The surface this nanobody covers on 50S ribosomal protein L14e brings together a short stretch of strand, the end of a small helix and a proline-containing loop. It offers hydrophobic side chains, exposed backbone and an arginine.

Target sequence: MPAFSVGRICVKKRGREKGLRCVIVDEIDENYVLVTGPKKLSGVRRRRVNVDHLAPTEKAVRIRRGASDQDVLAALTRANLTSFLSGLPETPKSQEGEVPGNPSK

Starting binder: QVQLQESGGGLVQAGGSLRLSCAASGYTDSINAVGWYRQAPGKEREFVAAINRGDITNYADSVKGRFTISRDNAKNTVYLQMNSLKPEDTAVYYCAAKTVLGSKYDYWGQGTQVTVSS

Folding the sequences together gives this model.
Amino acid sequence: MPAFSVGRICVKKRGREKGLRCVIVDEIDENYVLVTGPKKLSGVRRRRVNVDHLAPTEKAVRIRRGASDQDVLAALTRANLTSFLSGLPETPKSQEGEVPGNPSK
Amino acid sequence: QVQLQESGGGLVQAGGSLRLSCAASGYTDSINAVGWYRQAPGKEREFVAAINRGDITNYADSVKGRFTISRDNAKNTVYLQMNSLKPEDTAVYYCAAKTVLGSKYDYWGQGTQVTVSS
Repeated sequence: MPAFSVGRICVKKRGREKGLRCVIVDEIDENYVLVTGPKKLSGVRRRRVNVDHLAPTEKAVRIRRGASDQDVLAALTRANLTSFLSGLPETPKSQEGEVPGNPSK
Repeated sequence: QVQLQESGGGLVQAGGSLRLSCAASGYTDSINAVGWYRQAPGKEREFVAAINRGDITNYADSVKGRFTISRDNAKNTVYLQMNSLKPEDTAVYYCAAKTVLGSKYDYWGQGTQVTVSS
């Protein structure tokens, strides 16, 4: 139900960060949430934002309330959502000796 | 809708430089990120570099240190500075855009040819 719950991925609608994607990491009150890109990933700094200045996406990531930027990044990586957050393509990994198509254990 | 137009391709000697431009028009406020891709004959299209509205960048390993992506927001233009060019950089270069609400690169330019001779 809640479009602006912890873990929801949103787009900033206002300001210098307009059009950048972020994750809700805490619910402050009925009007404000804490968001982060994290900054190194999408360009959005960790800051309180009015929910009227966010557009929710269909994507969310599982994090605990108040998660650090490091924990958010780890969760996004596990969910394969870092490219969605940044808007940038994933860089293919180069692995010595690995045969294409082999599953990782 | 968004339209993308590449320019700046051409023929260059190995070791030389070129600067590609990707000019965006139409509803450009919707653009979240712009990327460059390339396709050599007989090969699949591959990622080269990308930049988002917050100036976060990413590069393919094969071009790191040689290529630099940048943007000029006032001109709605993204640049790819290509230095130390090698014959294996020969390809058609395409720019592509991902929108703020989109999950993939939905808008593509027509491409510009880059040919690097020995």

All structures and outcomes here come from computation, and none from an experiment. Each trial modifies the reference, the best binder so far, beginning with the starting design. Numbering runs sequentially along each chain, not by an antibody scheme.

Would A50Y, in CDR2, be a step backward for this binder?

Result: Yes, predicted binding worsens greatly. Ala50 only grazes target Leu88 and Pro89, and the variant cannot be placed reliably. A tyrosine ring is probably too large to fit against this loop.

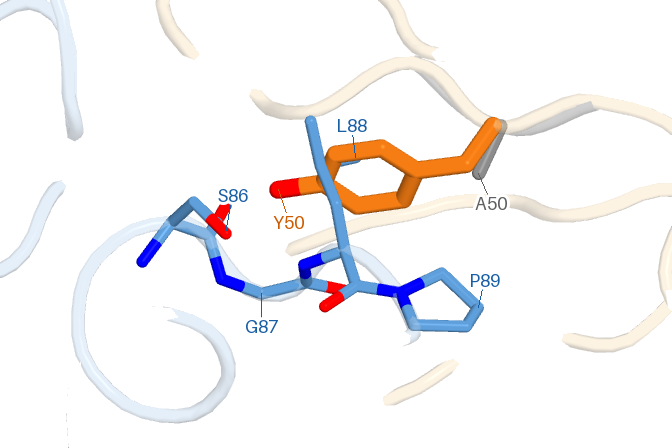
A50Y overlaid on the earlier pose, with the old side chain gray, the new one orange and target Ser86 to Pro89 blue. Only one of the repeated predictions is pictured each time, with dashes for its possible hydrogen bonds; a bond that most other predictions lack is treated as absent in the text.

Is a colleague right to expect poorer binding from Y59E with G102I?

Result: Yes, it is predicted to be much poorer. In the reference, CDR2's Tyr59 brushes target Thr91, while CDR3's Gly102 hydrogen-bonds through its backbone to target Arg21. The variant has no dependable pose, so the cause remains open.

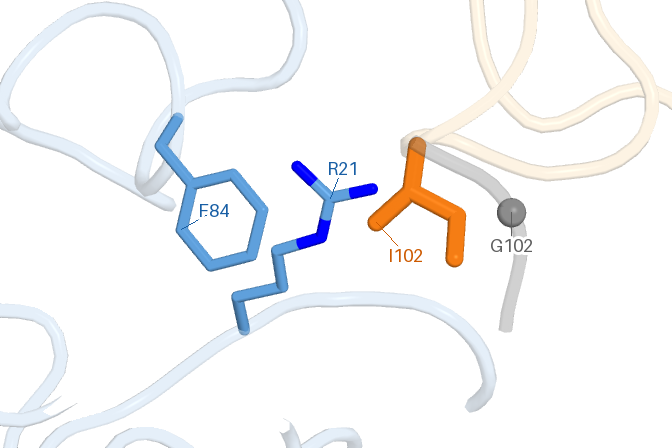
G102I beside target Arg21 and Phe84.

Assume A33K and G102Y are introduced. Is binding predicted to drop?

Result: Yes, it is predicted to drop steeply. Ala33 in CDR1 rests on target Gly87, and Gly102 bonds to target Arg21. Enlarging either small residue could crowd the interface, though no trustworthy pose emerges to show this.

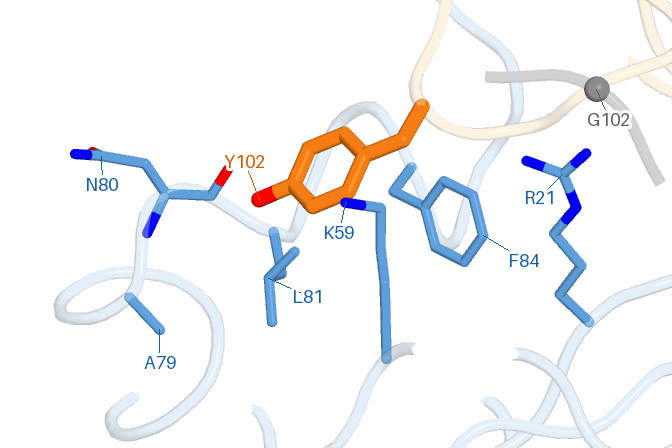
G102Y overlaid on the earlier pose, near target Arg21, Lys59 and Phe84.

Relative to the reference, would I56T with Y59W be expected to raise or lower binding?

Result: Lower it, most likely. Ile56 in CDR2 nestles against target Leu41, Ser42, Gly43 and Leu88, whereas Tyr59 is peripheral. Smaller, polar threonine may fill that patch poorly, but the variant's placement is uncertain and the tryptophan could contribute.

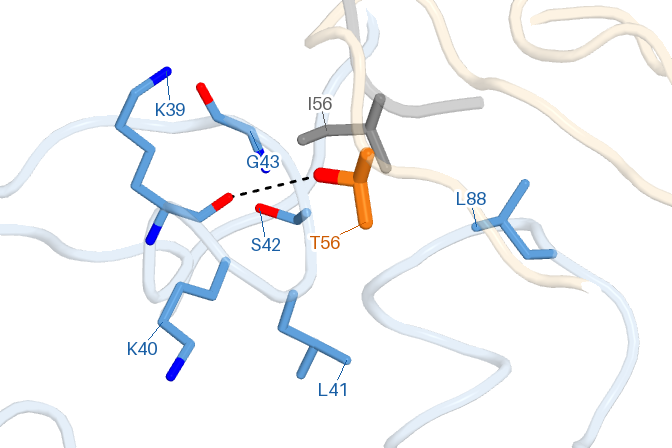
I56T beside target Lys39 to Gly43 and Leu88.

What is the binding consequence of G54A with Y105R?

Result: Reduced predicted binding. Ala54 in CDR2 makes fuller contact with target Leu20, but Arg105 in CDR3 loses the tyrosine's packing against target Pro89 and its hydrogen bond to target Gly87. The binder shifts, breaking the bonds from Asn52 to target Ser42 and from Gly102 to target Arg21. Losing the ring is a plausible cause.

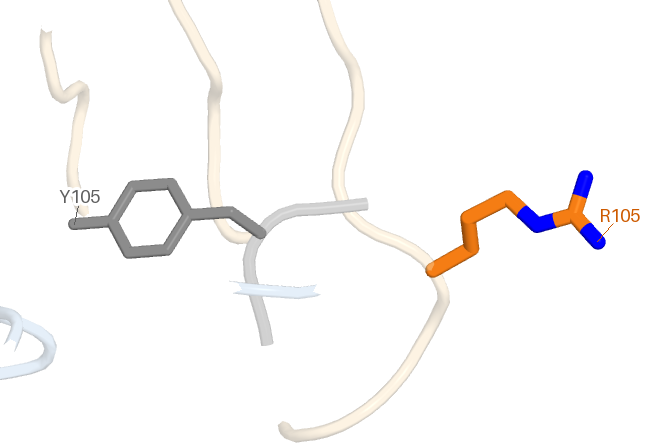
Y105R, with the old binder overlaid on the new pose.

Would Y105F set this binder back?

Result: No, in the prediction it is more like standing still, and Tyr105 stays. Phenylalanine keeps the contact with target Pro89 and gives up the bond to target Gly87, suggesting that the hydroxyl is dispensable.

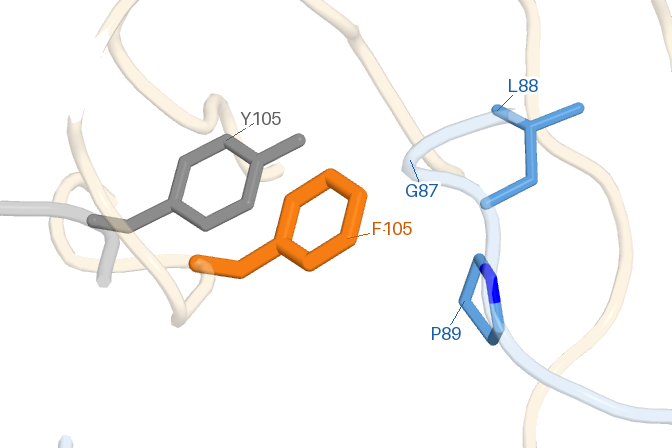
Y105F beside target Gly87, Leu88 and Pro89.

A colleague expects N52V with L101V to weaken binding. Does the prediction agree?

Result: Yes, by a wide margin. Asn52 in CDR2 hydrogen-bonds to the backbone of target Ser42 and Ser86, which a valine side chain cannot do. Leu101 in CDR3 merely skims target Val11 and Arg21. The lost bonds are the likelier explanation, although no reliable complex is obtained.

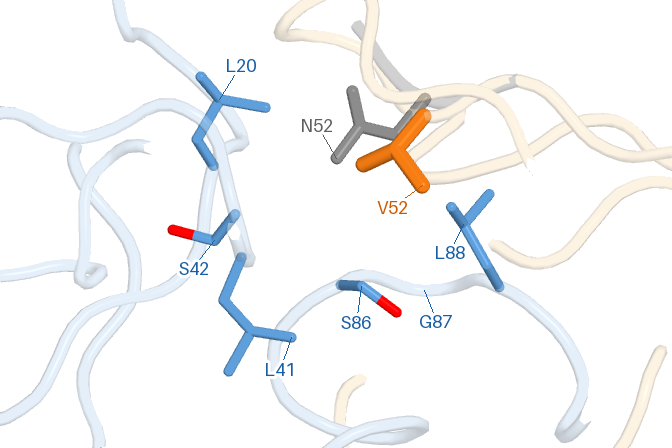
N52V overlaid on the earlier pose, near target Ser42 and Ser86.

Suppose A50Y is paired with N58Q. Is binding predicted to fall?

Result: Yes, it is predicted to fall. Tyr50 bonds to the target backbone from Ser86 to Leu88, while Gln58 trades the asparagine's contacts with target Leu88, Pro89 and Thr91 for a bond to target Ser86. The binder moves, parting Phe47 from target Pro89 and Ile56 from target Leu88. The new contacts apparently do not repay that displacement.

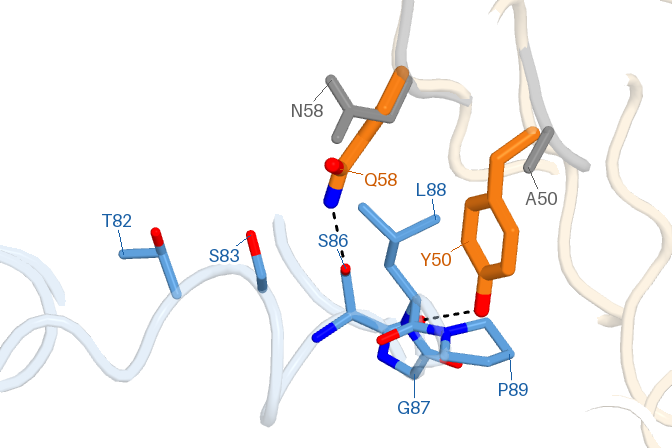
A50Y and N58Q near target Ser86 to Pro89, with the old binder overlaid on the new pose.

Should I56L with Y105H raise or lower predicted binding?

Result: Lower it, and severely. Leucine reshapes the side chain facing the target's Leu41 patch, and histidine offers target Pro89 a smaller, more polar ring. Without a credible pose, neither can be singled out.

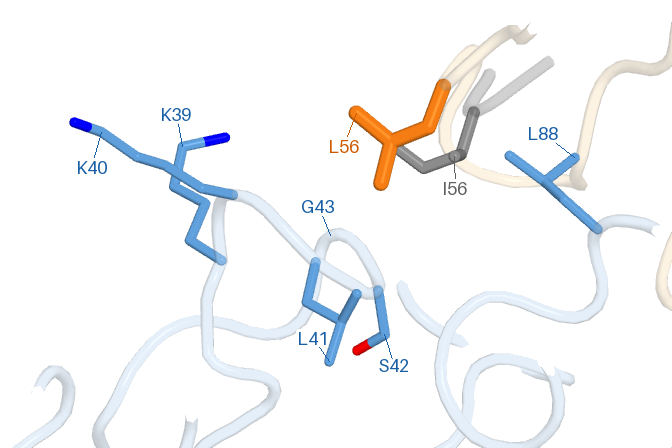
I56L beside target Leu41, Ser42, Gly43 and Leu88.

How would you summarise the effect of A50V with I51F?

Result: Greatly reduced binding in the model. Both original CDR2 residues lie at the edge of contact with target Leu88. The variant finds no settled position, perhaps because there is little room for added bulk.

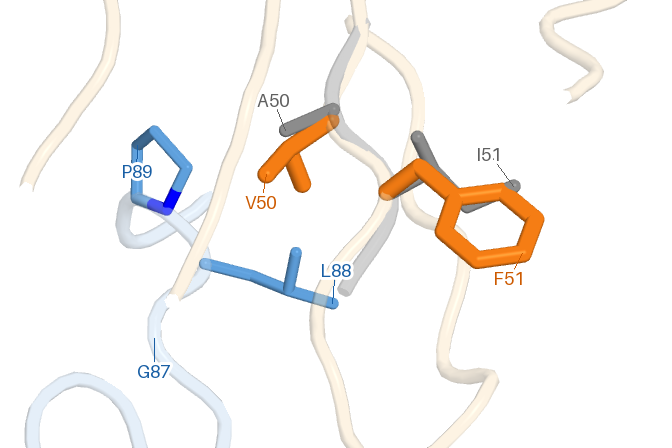
A50V and I51F overlaid on the earlier pose, near target Gly87 to Pro89.

Would N58K with S103D be a step backward?

Result: No, a predicted step forward, and this variant becomes the reference. Lys58 keeps the bond to the backbone of target Pro89 and lies against that proline in place of target Thr91. Asp103 in CDR3 reaches target Phe84, where serine has no lasting contact. Either substitution could supply the gain.

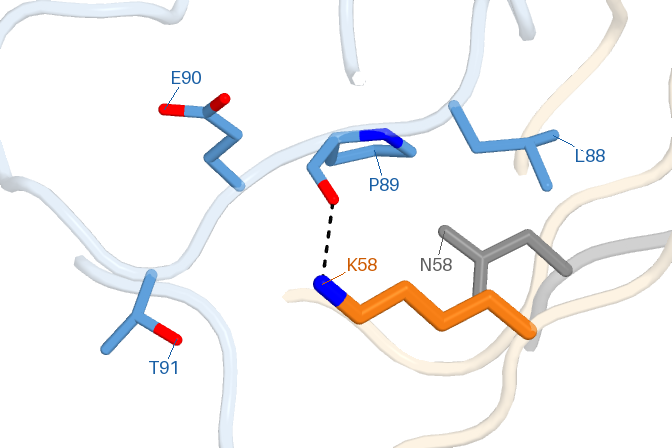
N58K beside target Leu88 to Thr91.

Is it true, as a colleague thinks, that N32L is predicted to bind more poorly than the reference?

Result: No, it is predicted to bind far more strongly, and is carried forward. Asn32 in CDR1 hydrogen-bonds to the backbone of target Gly19; leucine instead packs against target Leu20, Arg21 and Gly87. A nonpolar side chain bridging strand and loop seems to suit this spot better.

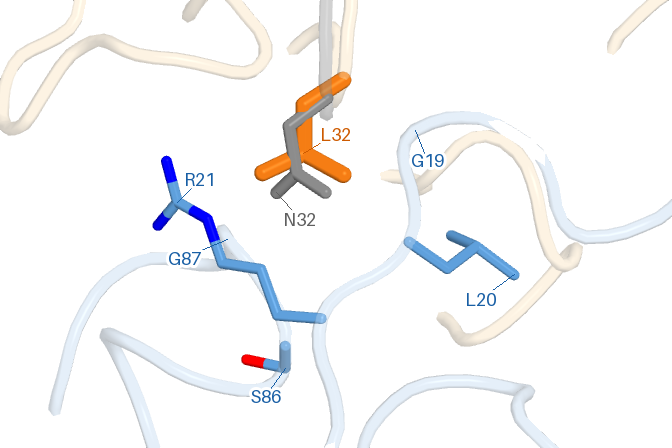
N32L among target Gly19, Leu20, Arg21 and Gly87.

Assume L32R and G102S are made together. Does computed binding decline?

Result: Yes, it is predicted to decline. Arg32 bonds to the backbone of target Phe84 but brings positive charge beside target Arg21, and Ser102 loses the glycine's bond to that arginine. Repulsion, the missing bond or both appear to outweigh a new salt bridge from Asp103 to target Arg21.

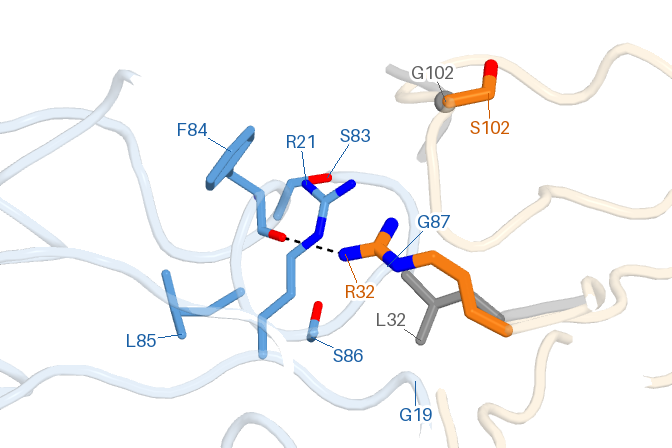
L32R and G102S near target Arg21 and Phe84.

Would A50V with I56M be expected to strengthen or weaken binding?

Result: Weaken it greatly, by this prediction. The variant cannot be positioned with confidence. Valine may crowd target Leu88 and Pro89, or flexible methionine may fail to reproduce isoleucine's fit around target Leu41.

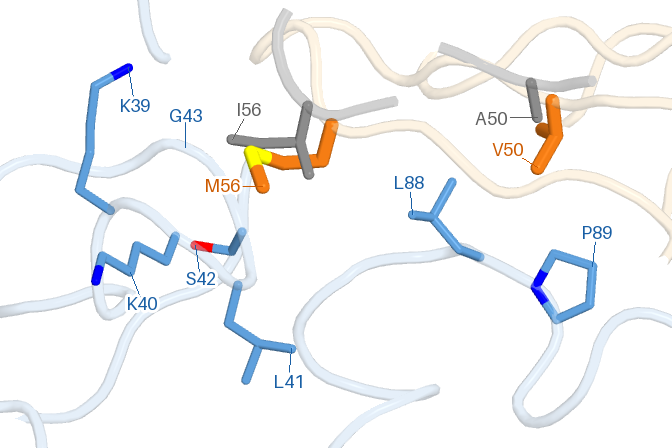
I56M and A50V near target Leu41, Leu88 and Pro89.

What do V100F and K104I, both in CDR3, mean for binding?

Result: Much weaker predicted binding. Phe100 retains the contacts with target Gly19 and Arg21 but loses the valine's contact with target Val11, and binder Arg53 comes away from target Gly19. Position 104 makes no stable contact either way. These modest changes do not fully explain so large a loss.

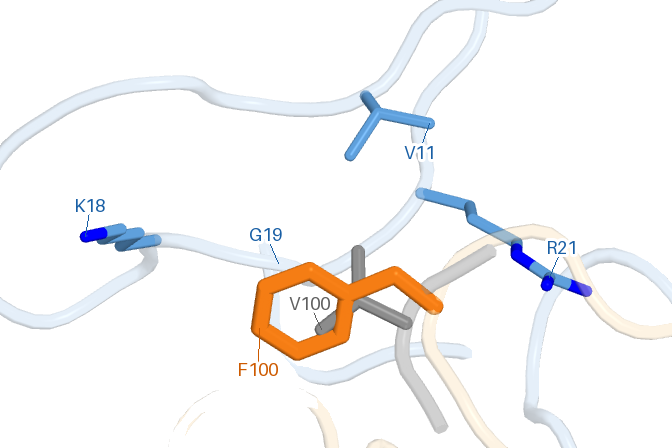
V100F beside target Val11, Gly19 and Arg21.

Would K98L with L101F, both in CDR3, be a setback?

Result: No, modelled binding improves, and both substitutions join the reference. Leu98 stays against target Gly87, shedding a hydrogen bond but also a positive charge that lies near target Arg21 in the starting design. Phe101 packs against target Val11 and Ala55, where leucine only grazes target Arg21. Less repulsion and more hydrophobic contact may both help.

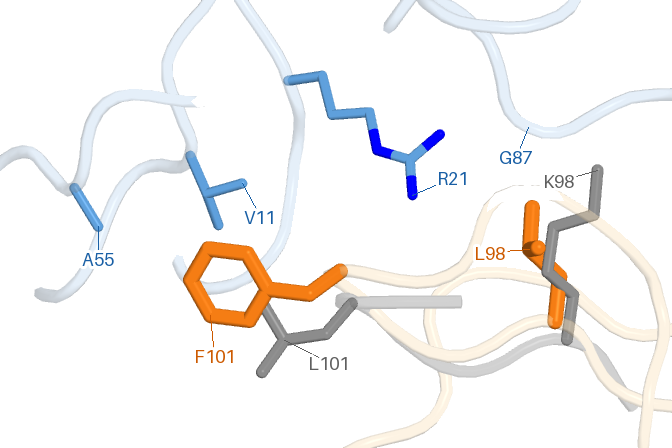
K98L and L101F near target Val11, Arg21, Ala55 and Gly87.

A colleague suspects that I56M with G102W impairs binding. Is that the prediction?

Result: Yes, predicted binding is far weaker. Met56 contacts target Lys40 instead of the patch around target Leu41 and Leu88, while Trp102 preserves the backbone bond to target Arg21. This points toward position 56, without clearing the bulky tryptophan.

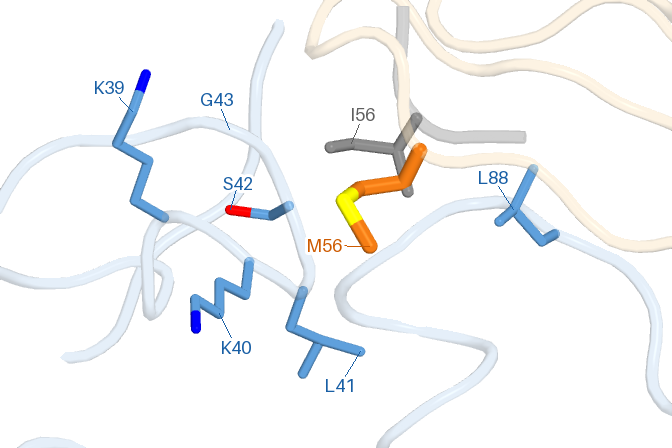
I56M beside target Lys40, Leu41 and Leu88.

Suppose F101W and D103S are introduced. Is binding predicted to drop?

Result: No, it is predicted to stay about level, and the reference stands. Trp101 still covers target Val11 and Ala55 and adds target Thr57. Ser103 removes a negative charge near target Glu58 but makes no lasting contact. These seemingly helpful changes bring no clear net gain.

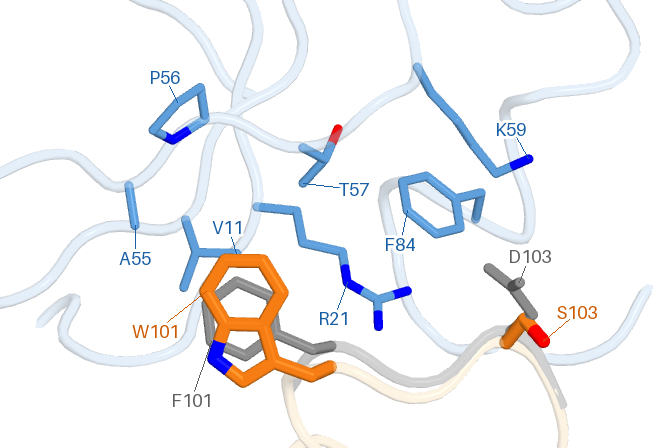
F101W and D103S near target Val11, Ala55, Thr57 and Phe84.

Relative to the reference, would L98S with F101W be expected to raise or lower binding?

Result: Lower it, most likely. Trp101 keeps the contacts with target Val11 and Ala55, but Ser98 scarcely reaches target Gly87. Since tryptophan is tolerated in the previous pair, losing the leucine's packing is the more probable cause.

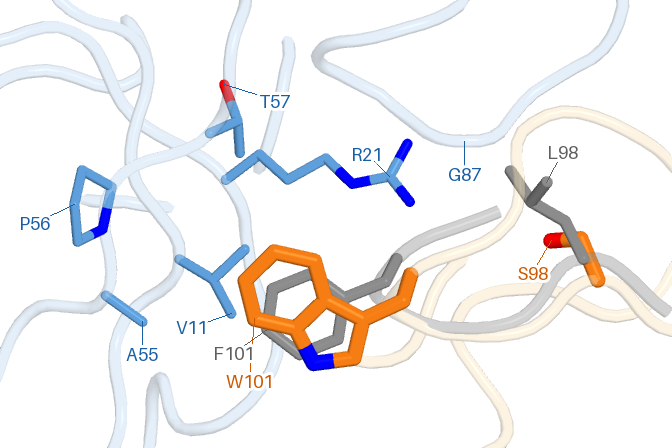
F101W and L98S near target Val11, Ala55 and Gly87.

The best design overall carries N32L, N58K, K98L, L101F and S103D. It has a confidently modelled interface and is predicted to bind far better than the starting design.

Final binder: QVQLQESGGGLVQAGGSLRLSCAASGYTDSILAVGWYRQAPGKEREFVAAINRGDITKYADSVKGRFTISRDNAKNTVYLQMNSLKPEDTAVYYCAALTVFGDKYDYWGQGTQVTVSS

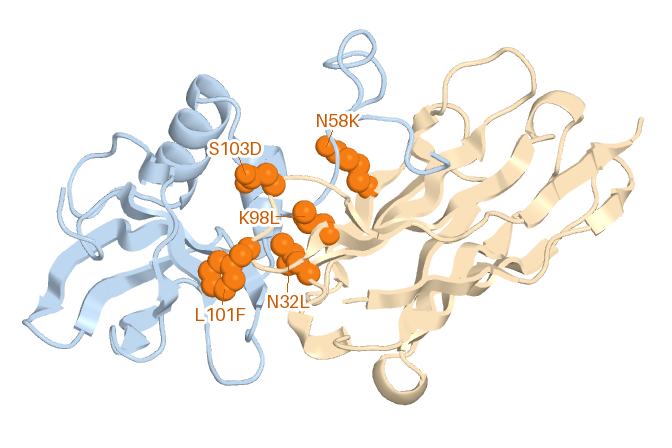
The final complex, with the target pale blue, the binder pale orange and the side chains that differ from the start as orange spheres.

For this target, the predictions favor hydrophobic packing around a set of backbone hydrogen bonds. The clearest preference is leucine at binder position 32, spanning target Leu20, Arg21 and Gly87. Nonpolar Leu98 with an aromatic residue at 101 is favored as a pair, as is Lys58 with Asp103. The best design also keeps Ile56 against the target's Leu41 patch, Asn52 bonded to target Ser42 and Ser86, and the backbone of binder residues 99, 100 and 102 bonded to target Arg21. At binder position 105, either tyrosine or phenylalanine serves against target Pro89.

The predictions disfavor bulk at binder position 50. On the weaker evidence of paired substitutions, they also discourage replacing Asn52, Ile56, Val100 or Gly102, shrinking Leu98 to serine, and placing positive charge beside target Arg21.